Biochemist: The target is an archaeal phosphomevalonate dehydratase.

Target sequence: MRIKGKVVFSGIVDGELVVSRKAISFLGGVDVETGVVREKGHPLEGVSLKGKILLLPRGKGSTVGSYTLYQMKKNGVAPSGIFSVQGDETVVSGAIISEIPMLYDPKGELLNIPCGKRAILNAKEGYLEVQD

Starting minibinder: MDEEDEIFEEFLEILKAFLELMDELEREMKKNGADERTIVQVESIKRNVNEVLDDIEDGTITDLEMIKDIVKMFAEALIRLVERFKKELEEKKQ

Structural biologist: All structures and binding effects here are computed, and none has been tested experimentally.

Biochemist: Evaluate the effect of the binder mutations V52Y, M66L and A77D on affinity.

Structural biologist: Predicted affinity drops sharply. Originally, V52 in helix 2 grazes target T63 and V64, while M66 and A77 in helix 3 rest on target Y67 and I97. The variant has no reliable pose. Aspartate against a hydrophobic side chain could be costly, as could tyrosine's bulk, but their effects can't be separated.

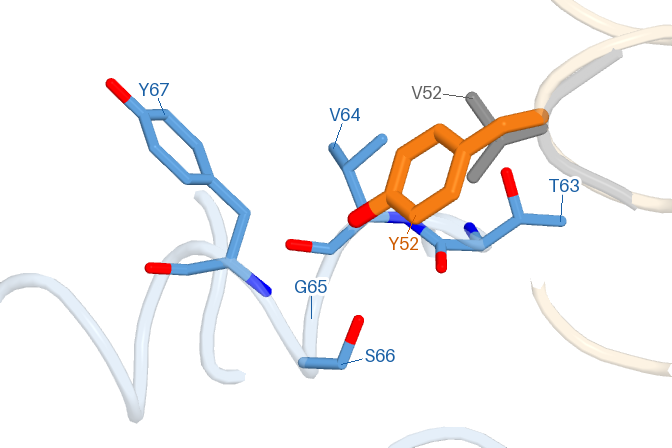
V52Y laid onto the earlier pose near target T63, V64 and Y67, with the old side chain gray, the new one orange and the target blue. The close-ups each come from a single predicted structure, whose polar contacts are dashed; only those that persist from model to model count as bonds in the text.

Biochemist: What do I45P, E51Q and I70D do to binding?

Structural biologist: They weaken it greatly in the model, leaving no trustworthy placement. Binder I45 had covered target I96 and I97, E51 had met target T63, and I70 had lain against target V64 and Y67. Proline may disrupt helix 2, and aspartate may bury a charge. We keep the starting design.

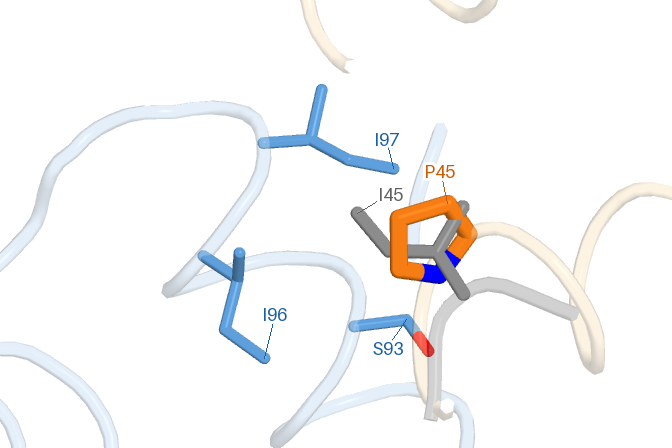
I45P laid onto the earlier pose beside target S93, I96 and I97.

Biochemist: What's your best estimate for V40Y?

Structural biologist: It strengthens binding, by this estimate. Valine at this helix 2 position makes no lasting contact, whereas tyrosine reaches target V8 and V92. That added nonpolar packing may help in this setting. The variant becomes the current lead.

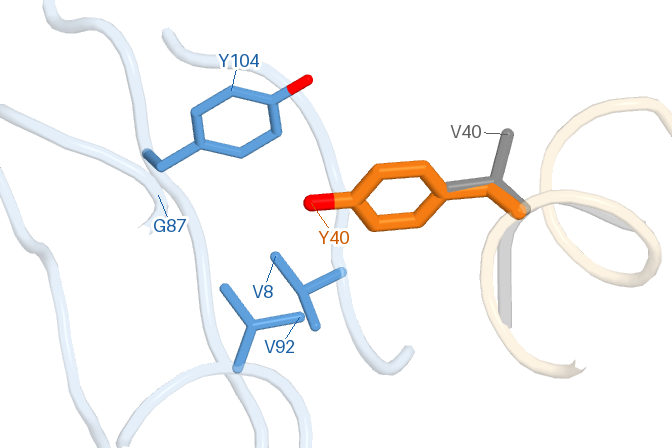
V40Y with target V8, G87, V92 and Y104.

Biochemist: Is the I45V, N48D, D69L variant a stronger binder?

Structural biologist: No, it's predicted to be much weaker, with no dependable pose. The mutations shorten binder I45 over target I96 and I97, remove D69's hydrogen bond to target Y67, and put a charge at N48, which had bonded to target S66 and the T63 backbone. Aspartate can't donate hydrogen bonds as asparagine does, but any of these changes could contribute.

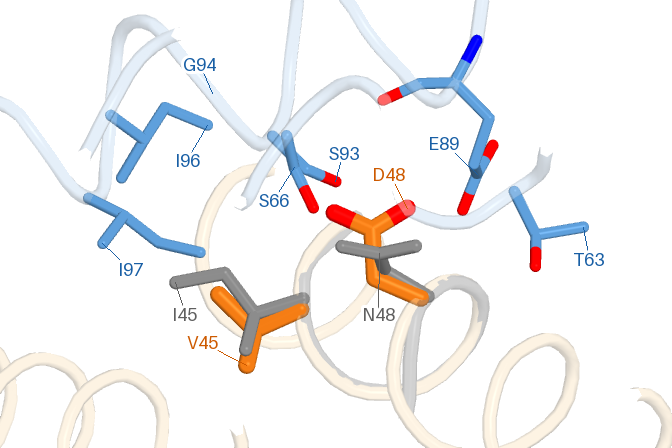
N48D and I45V laid onto the earlier pose near target T63, S66, S93, I96 and I97.

Biochemist: Will the target be bound less tightly after R80K?

Structural biologist: No, about equally tightly in the model. Lysine in helix 3 keeps the salt bridge to target E99 but loses arginine's hydrogen bond to the target's I97 backbone, which seems dispensable. The current lead retains arginine.

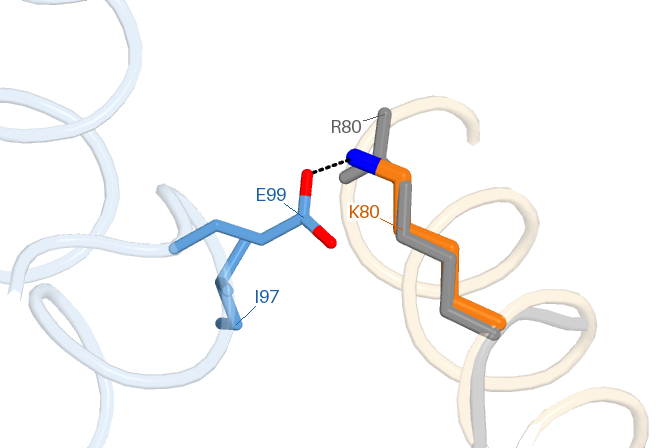
R80K beside target I97 and E99.

Biochemist: Does the R37L, Q41N, S44A variant outperform the current lead?

Structural biologist: Yes, it's predicted to, and all three mutations carry forward. Along helix 2, L37 contacts target V7 and V8, where arginine reached only V7. N41 preserves glutamine's bond to the target's V8 backbone and its contact with I96. A44 gives up serine's side-chain bond to target S93 but keeps the backbone one. Better nonpolar coverage and alanine's preference for helices are possible reasons.

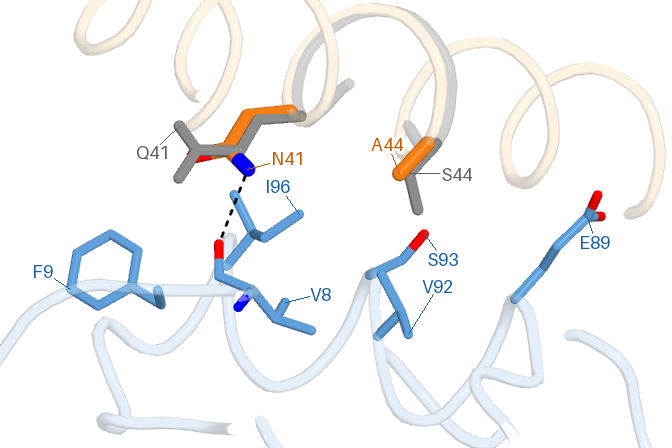
S44A and Q41N with target V8, V92, S93 and I96.

Biochemist: How do E51H, D69G and I70V affect affinity?

Structural biologist: Predicted affinity increases, making this the current lead. Binder E51 sat near the like charge of target E89; histidine hydrogen-bonds to it instead. Binder N48 also gains a bond to that glutamate, while R47 loses its salt bridge there. G69 largely lets go of target Y67, and V70 still covers target V64 and Y67. The rearrangement may help, but no single mutation can take the credit.

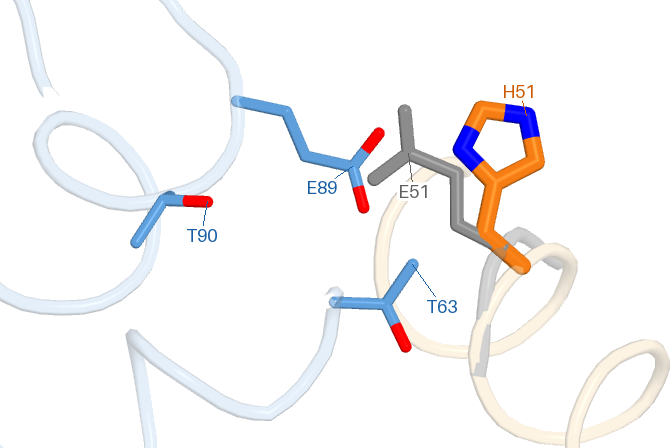
E51H with target T63, E89 and T90.

Biochemist: What do L37M, M66F and E76R do to binding?

Structural biologist: They weaken predicted binding greatly. M37 keeps leucine's contacts, and F66 adds target V64 to Y67. R76 still bonds to target Y70 but forfeits glutamate's salt bridge to target K74, and a positive charge there may be unfavorable. Despite some new contacts elsewhere, binder Y40 leaves target V8, I45 leaves target I97, and N48 loses its bond to target E89, suggesting a wider disturbance.

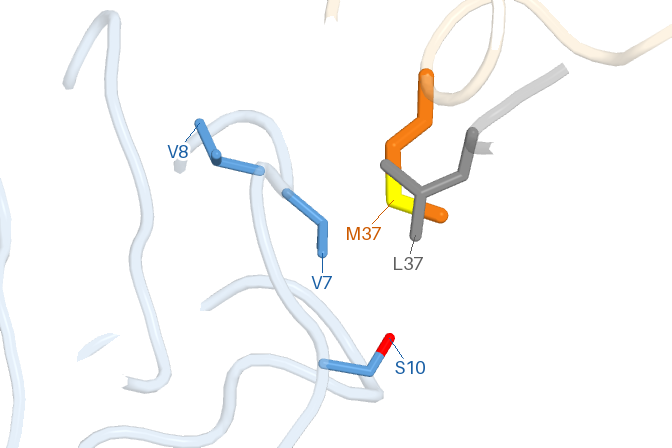
L37M beside target V7, V8 and S10.

Biochemist: Would you estimate that R80K strengthens, weakens or preserves binding in the current lead?

Structural biologist: Preserves it, by this estimate. Again the target E99 salt bridge survives and the backbone bond goes. Binder M66 picks up target L27 without evident benefit, so nothing is adopted.

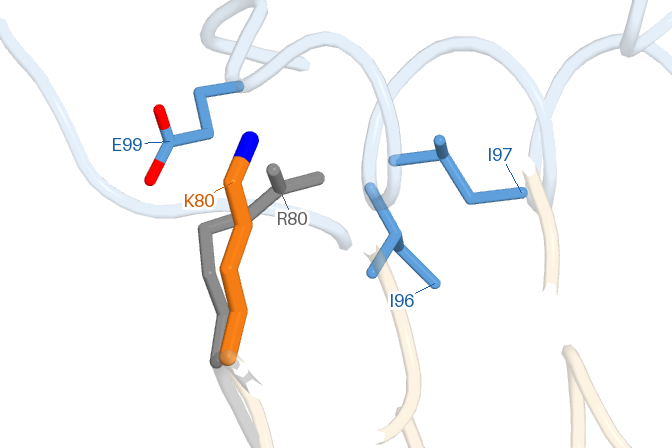
R80K with target I96, I97 and E99.

Biochemist: Is the I61V variant a stronger binder?

Structural biologist: No, it's expected to bind about as well. This binder loop residue only brushes target T63 and V64, and valine still brushes V64, so there is probably little to lose.

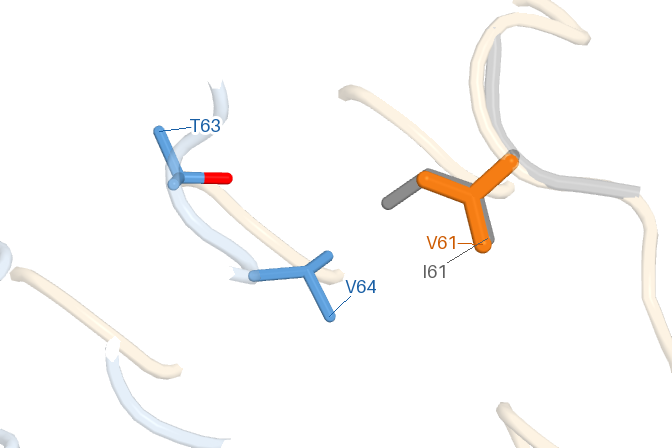
I61V near target T63 and V64.

Biochemist: Will the target be bound less tightly after M66Q, K72E and R80K?

Structural biologist: No, the prediction is essentially unchanged. Q66 trades methionine's packing against target Y67 for glancing contacts, position 72 stays clear of the target with either charge, and K80 still pairs with target E99. Close packing at binder position 66 appears optional.

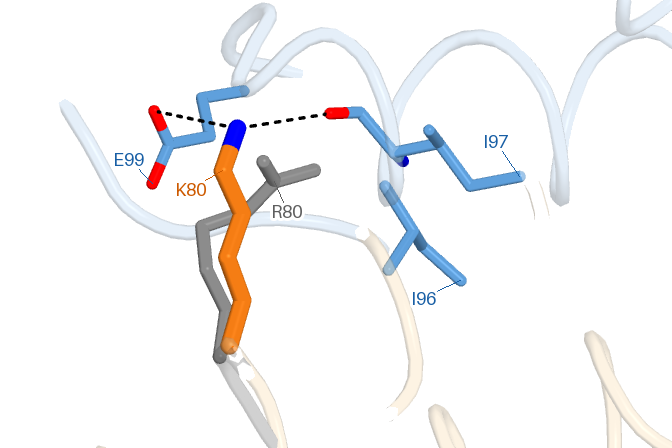
R80K near target I96, I97 and E99.

Biochemist: Does the N48Y, H51N, R80K variant outperform the current lead?

Structural biologist: No, it underperforms in the model. Y48 keeps the bond to the target's T63 backbone and adds packing, but loses asparagine's bonds to target S66 and E89. N51 still bonds to target E89 but loses histidine's packing. Binder A44 and V52 also lose contacts, though R47 regains its salt bridge. Since R80K alone is neutral, I suspect the helix 2 pair, perhaps because tyrosine crowds a polar site.

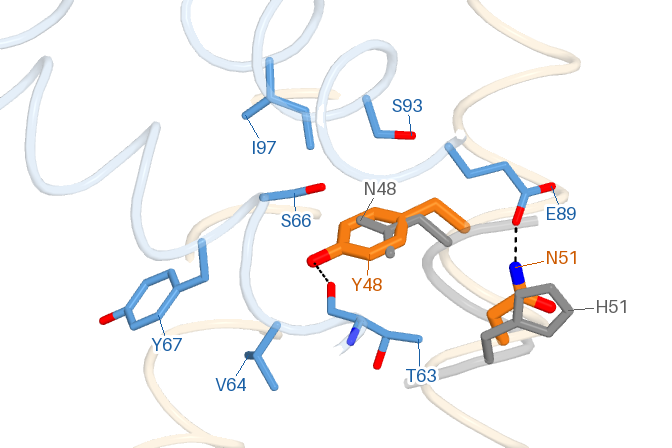
N48Y and H51N with target T63, S66, E89, S93 and I97.

Biochemist: Evaluate the effect of D54A, I61V and R80K.

Structural biologist: There's no discernible effect on computed affinity. Binder position 54 in helix 2 makes no steady contact before or after, V61 skims target V64, and K80 holds the salt bridge.

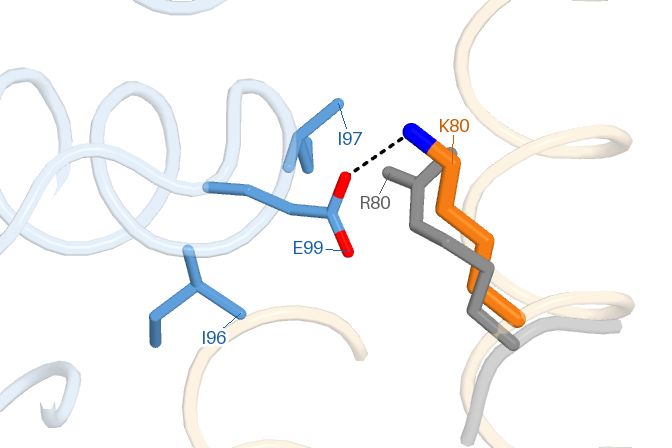
R80K alongside target I96, I97 and E99.

Biochemist: What does L12V do to binding?

Structural biologist: Nothing notable; predicted binding holds steady. Neither side chain engages the target from this position in helix 1.

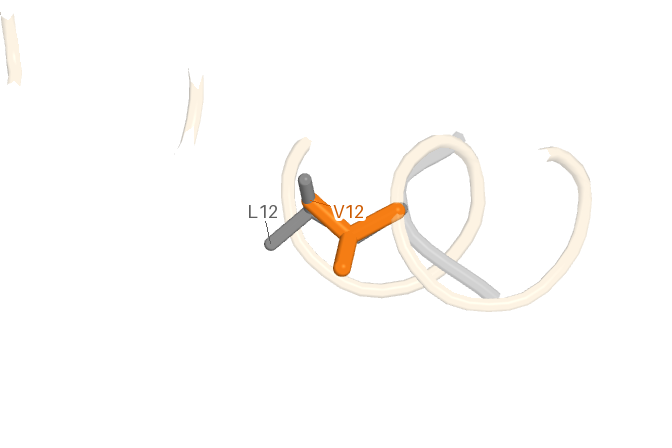
L12V, with no target residue close enough to draw.

Biochemist: And your estimate for Y40R?

Structural biologist: It preserves binding, by this estimate. Arginine exchanges tyrosine's packing on target V8 and V92 for a hydrogen bond to the target's V7 backbone, while binder N41 loses its bond to target V8. The ring seems replaceable here, though the current lead keeps it.

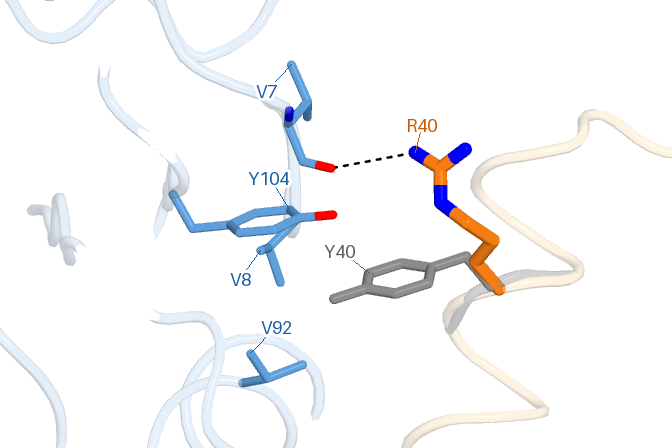
Y40R with target V7, V8, V92 and Y104.

Biochemist: Is the Y40V, N41L, H51T variant a stronger binder?

Structural biologist: No, it's predicted to be far weaker. V40 loses tyrosine's contacts, and L41 still meets target I96 but can't bond to the V8 backbone. T51 retains histidine's contacts, yet binder N48 parts from target E89, and L37 from target V8. These losses may add up.

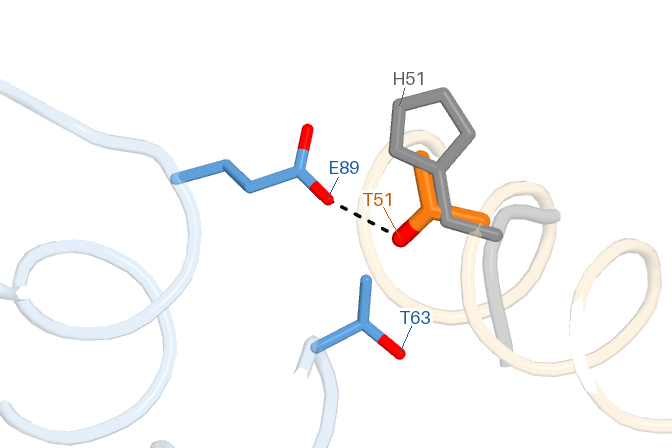
H51T beside target T63 and E89.

Biochemist: Will the target be bound less tightly after Y40V alone?

Structural biologist: No, about equally tightly in the model, although the packing on target V8 and V92 disappears. The contacts don't explain why tyrosine helps earlier but is dispensable now. The previous round's drop therefore seems to involve N41L, H51T or the combination. Tyrosine stays.

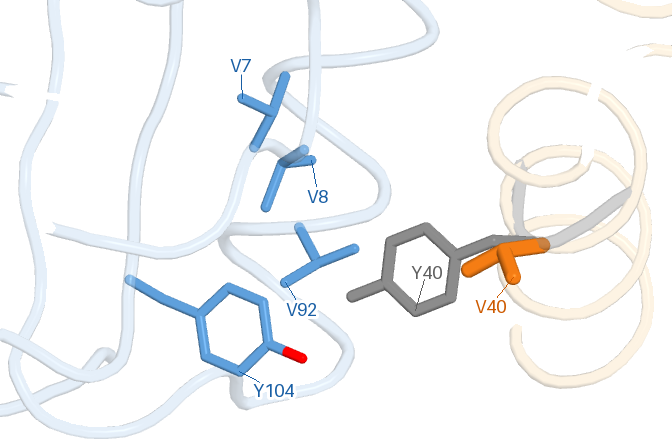
Y40V with target V7, V8, V92 and Y104.

Biochemist: Does the I61T, G69Y, E76I variant outperform the current lead?

Structural biologist: No, its predicted binding is much poorer, and no convincing pose emerges. Binder I61 and G69 had only faint contacts, whereas E76 had bonded to target Y70 and paired with K74. Isoleucine can do neither, and tyrosine at 69 might crowd target Y67. The cause remains uncertain.

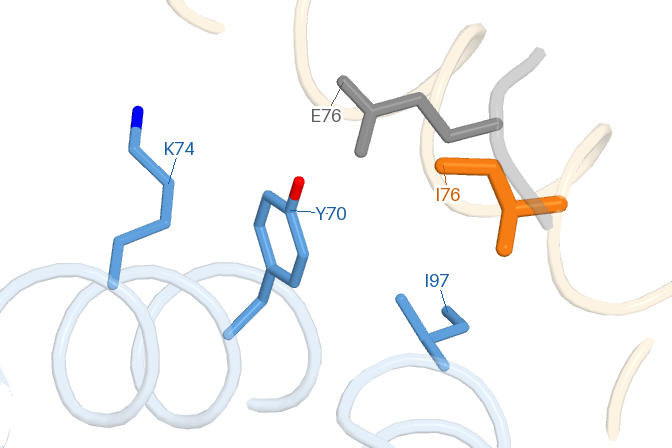
E76I laid onto the earlier pose near target Y70, K74 and I97.

Biochemist: Evaluate the effect of H51D on affinity.

Structural biologist: The model shows no discernible effect. Aspartate still contacts target T63 and E89, but replaces histidine's hydrogen bond with a like charge beside E89. That tolerance argues against charge relief alone explaining the gain in the round that introduced H51.

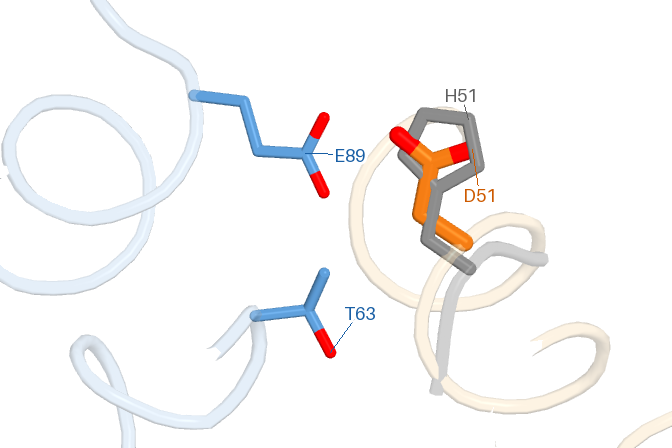
H51D beside target T63 and E89.

Biochemist: Which design comes out best overall?

Structural biologist: The current lead, carrying R37L, V40Y, Q41N, S44A, E51H, D69G and I70V. Its interface is modeled with confidence, and its predicted binding is far better than the starting design's.

Final sequence: MDEEDEIFEEFLEILKAFLELMDELEREMKKNGADELTIYNVEAIKRNVNHVLDDIEDGTITDLEMIKGVVKMFAEALIRLVERFKKELEEKKQ

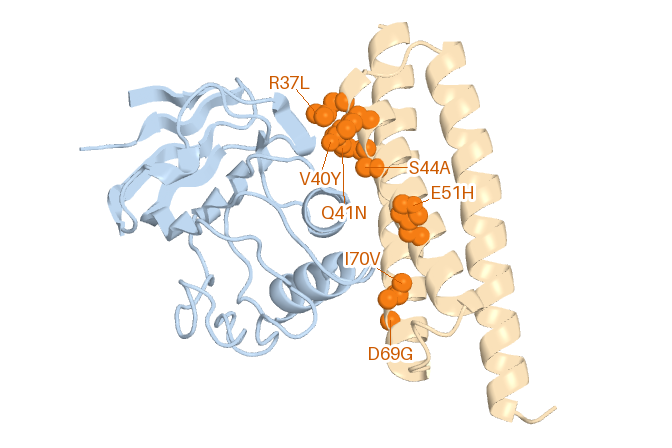
The final complex, with the target pale blue, the binder pale orange and side chains that differ from the start as orange spheres.

Biochemist: What does this target want from a binder?

Structural biologist: The predictions favor nonpolar side chains from helices 2 and 3 over its hydrophobic surface: binder L37 on target V7 and V8, I45 on target I96 and I97, V70 on target V64 and Y67, and M73, F74 and A77 around target I97.

They also favor well-placed polar partners: binder N41 for the target's V8 backbone, N48 for target T63, S66 and E89, D55 for target T63, E76 for target Y70 and K74, and arginine or lysine at 80 for target E99. Binder positions 40, 51 and 61 tolerate some variation in the final design.

Avoid proline within helix 2, acidic residues at binder positions 70 and 77, and replacing N48 or E76. Those warnings come from combined mutations, so each is an inference.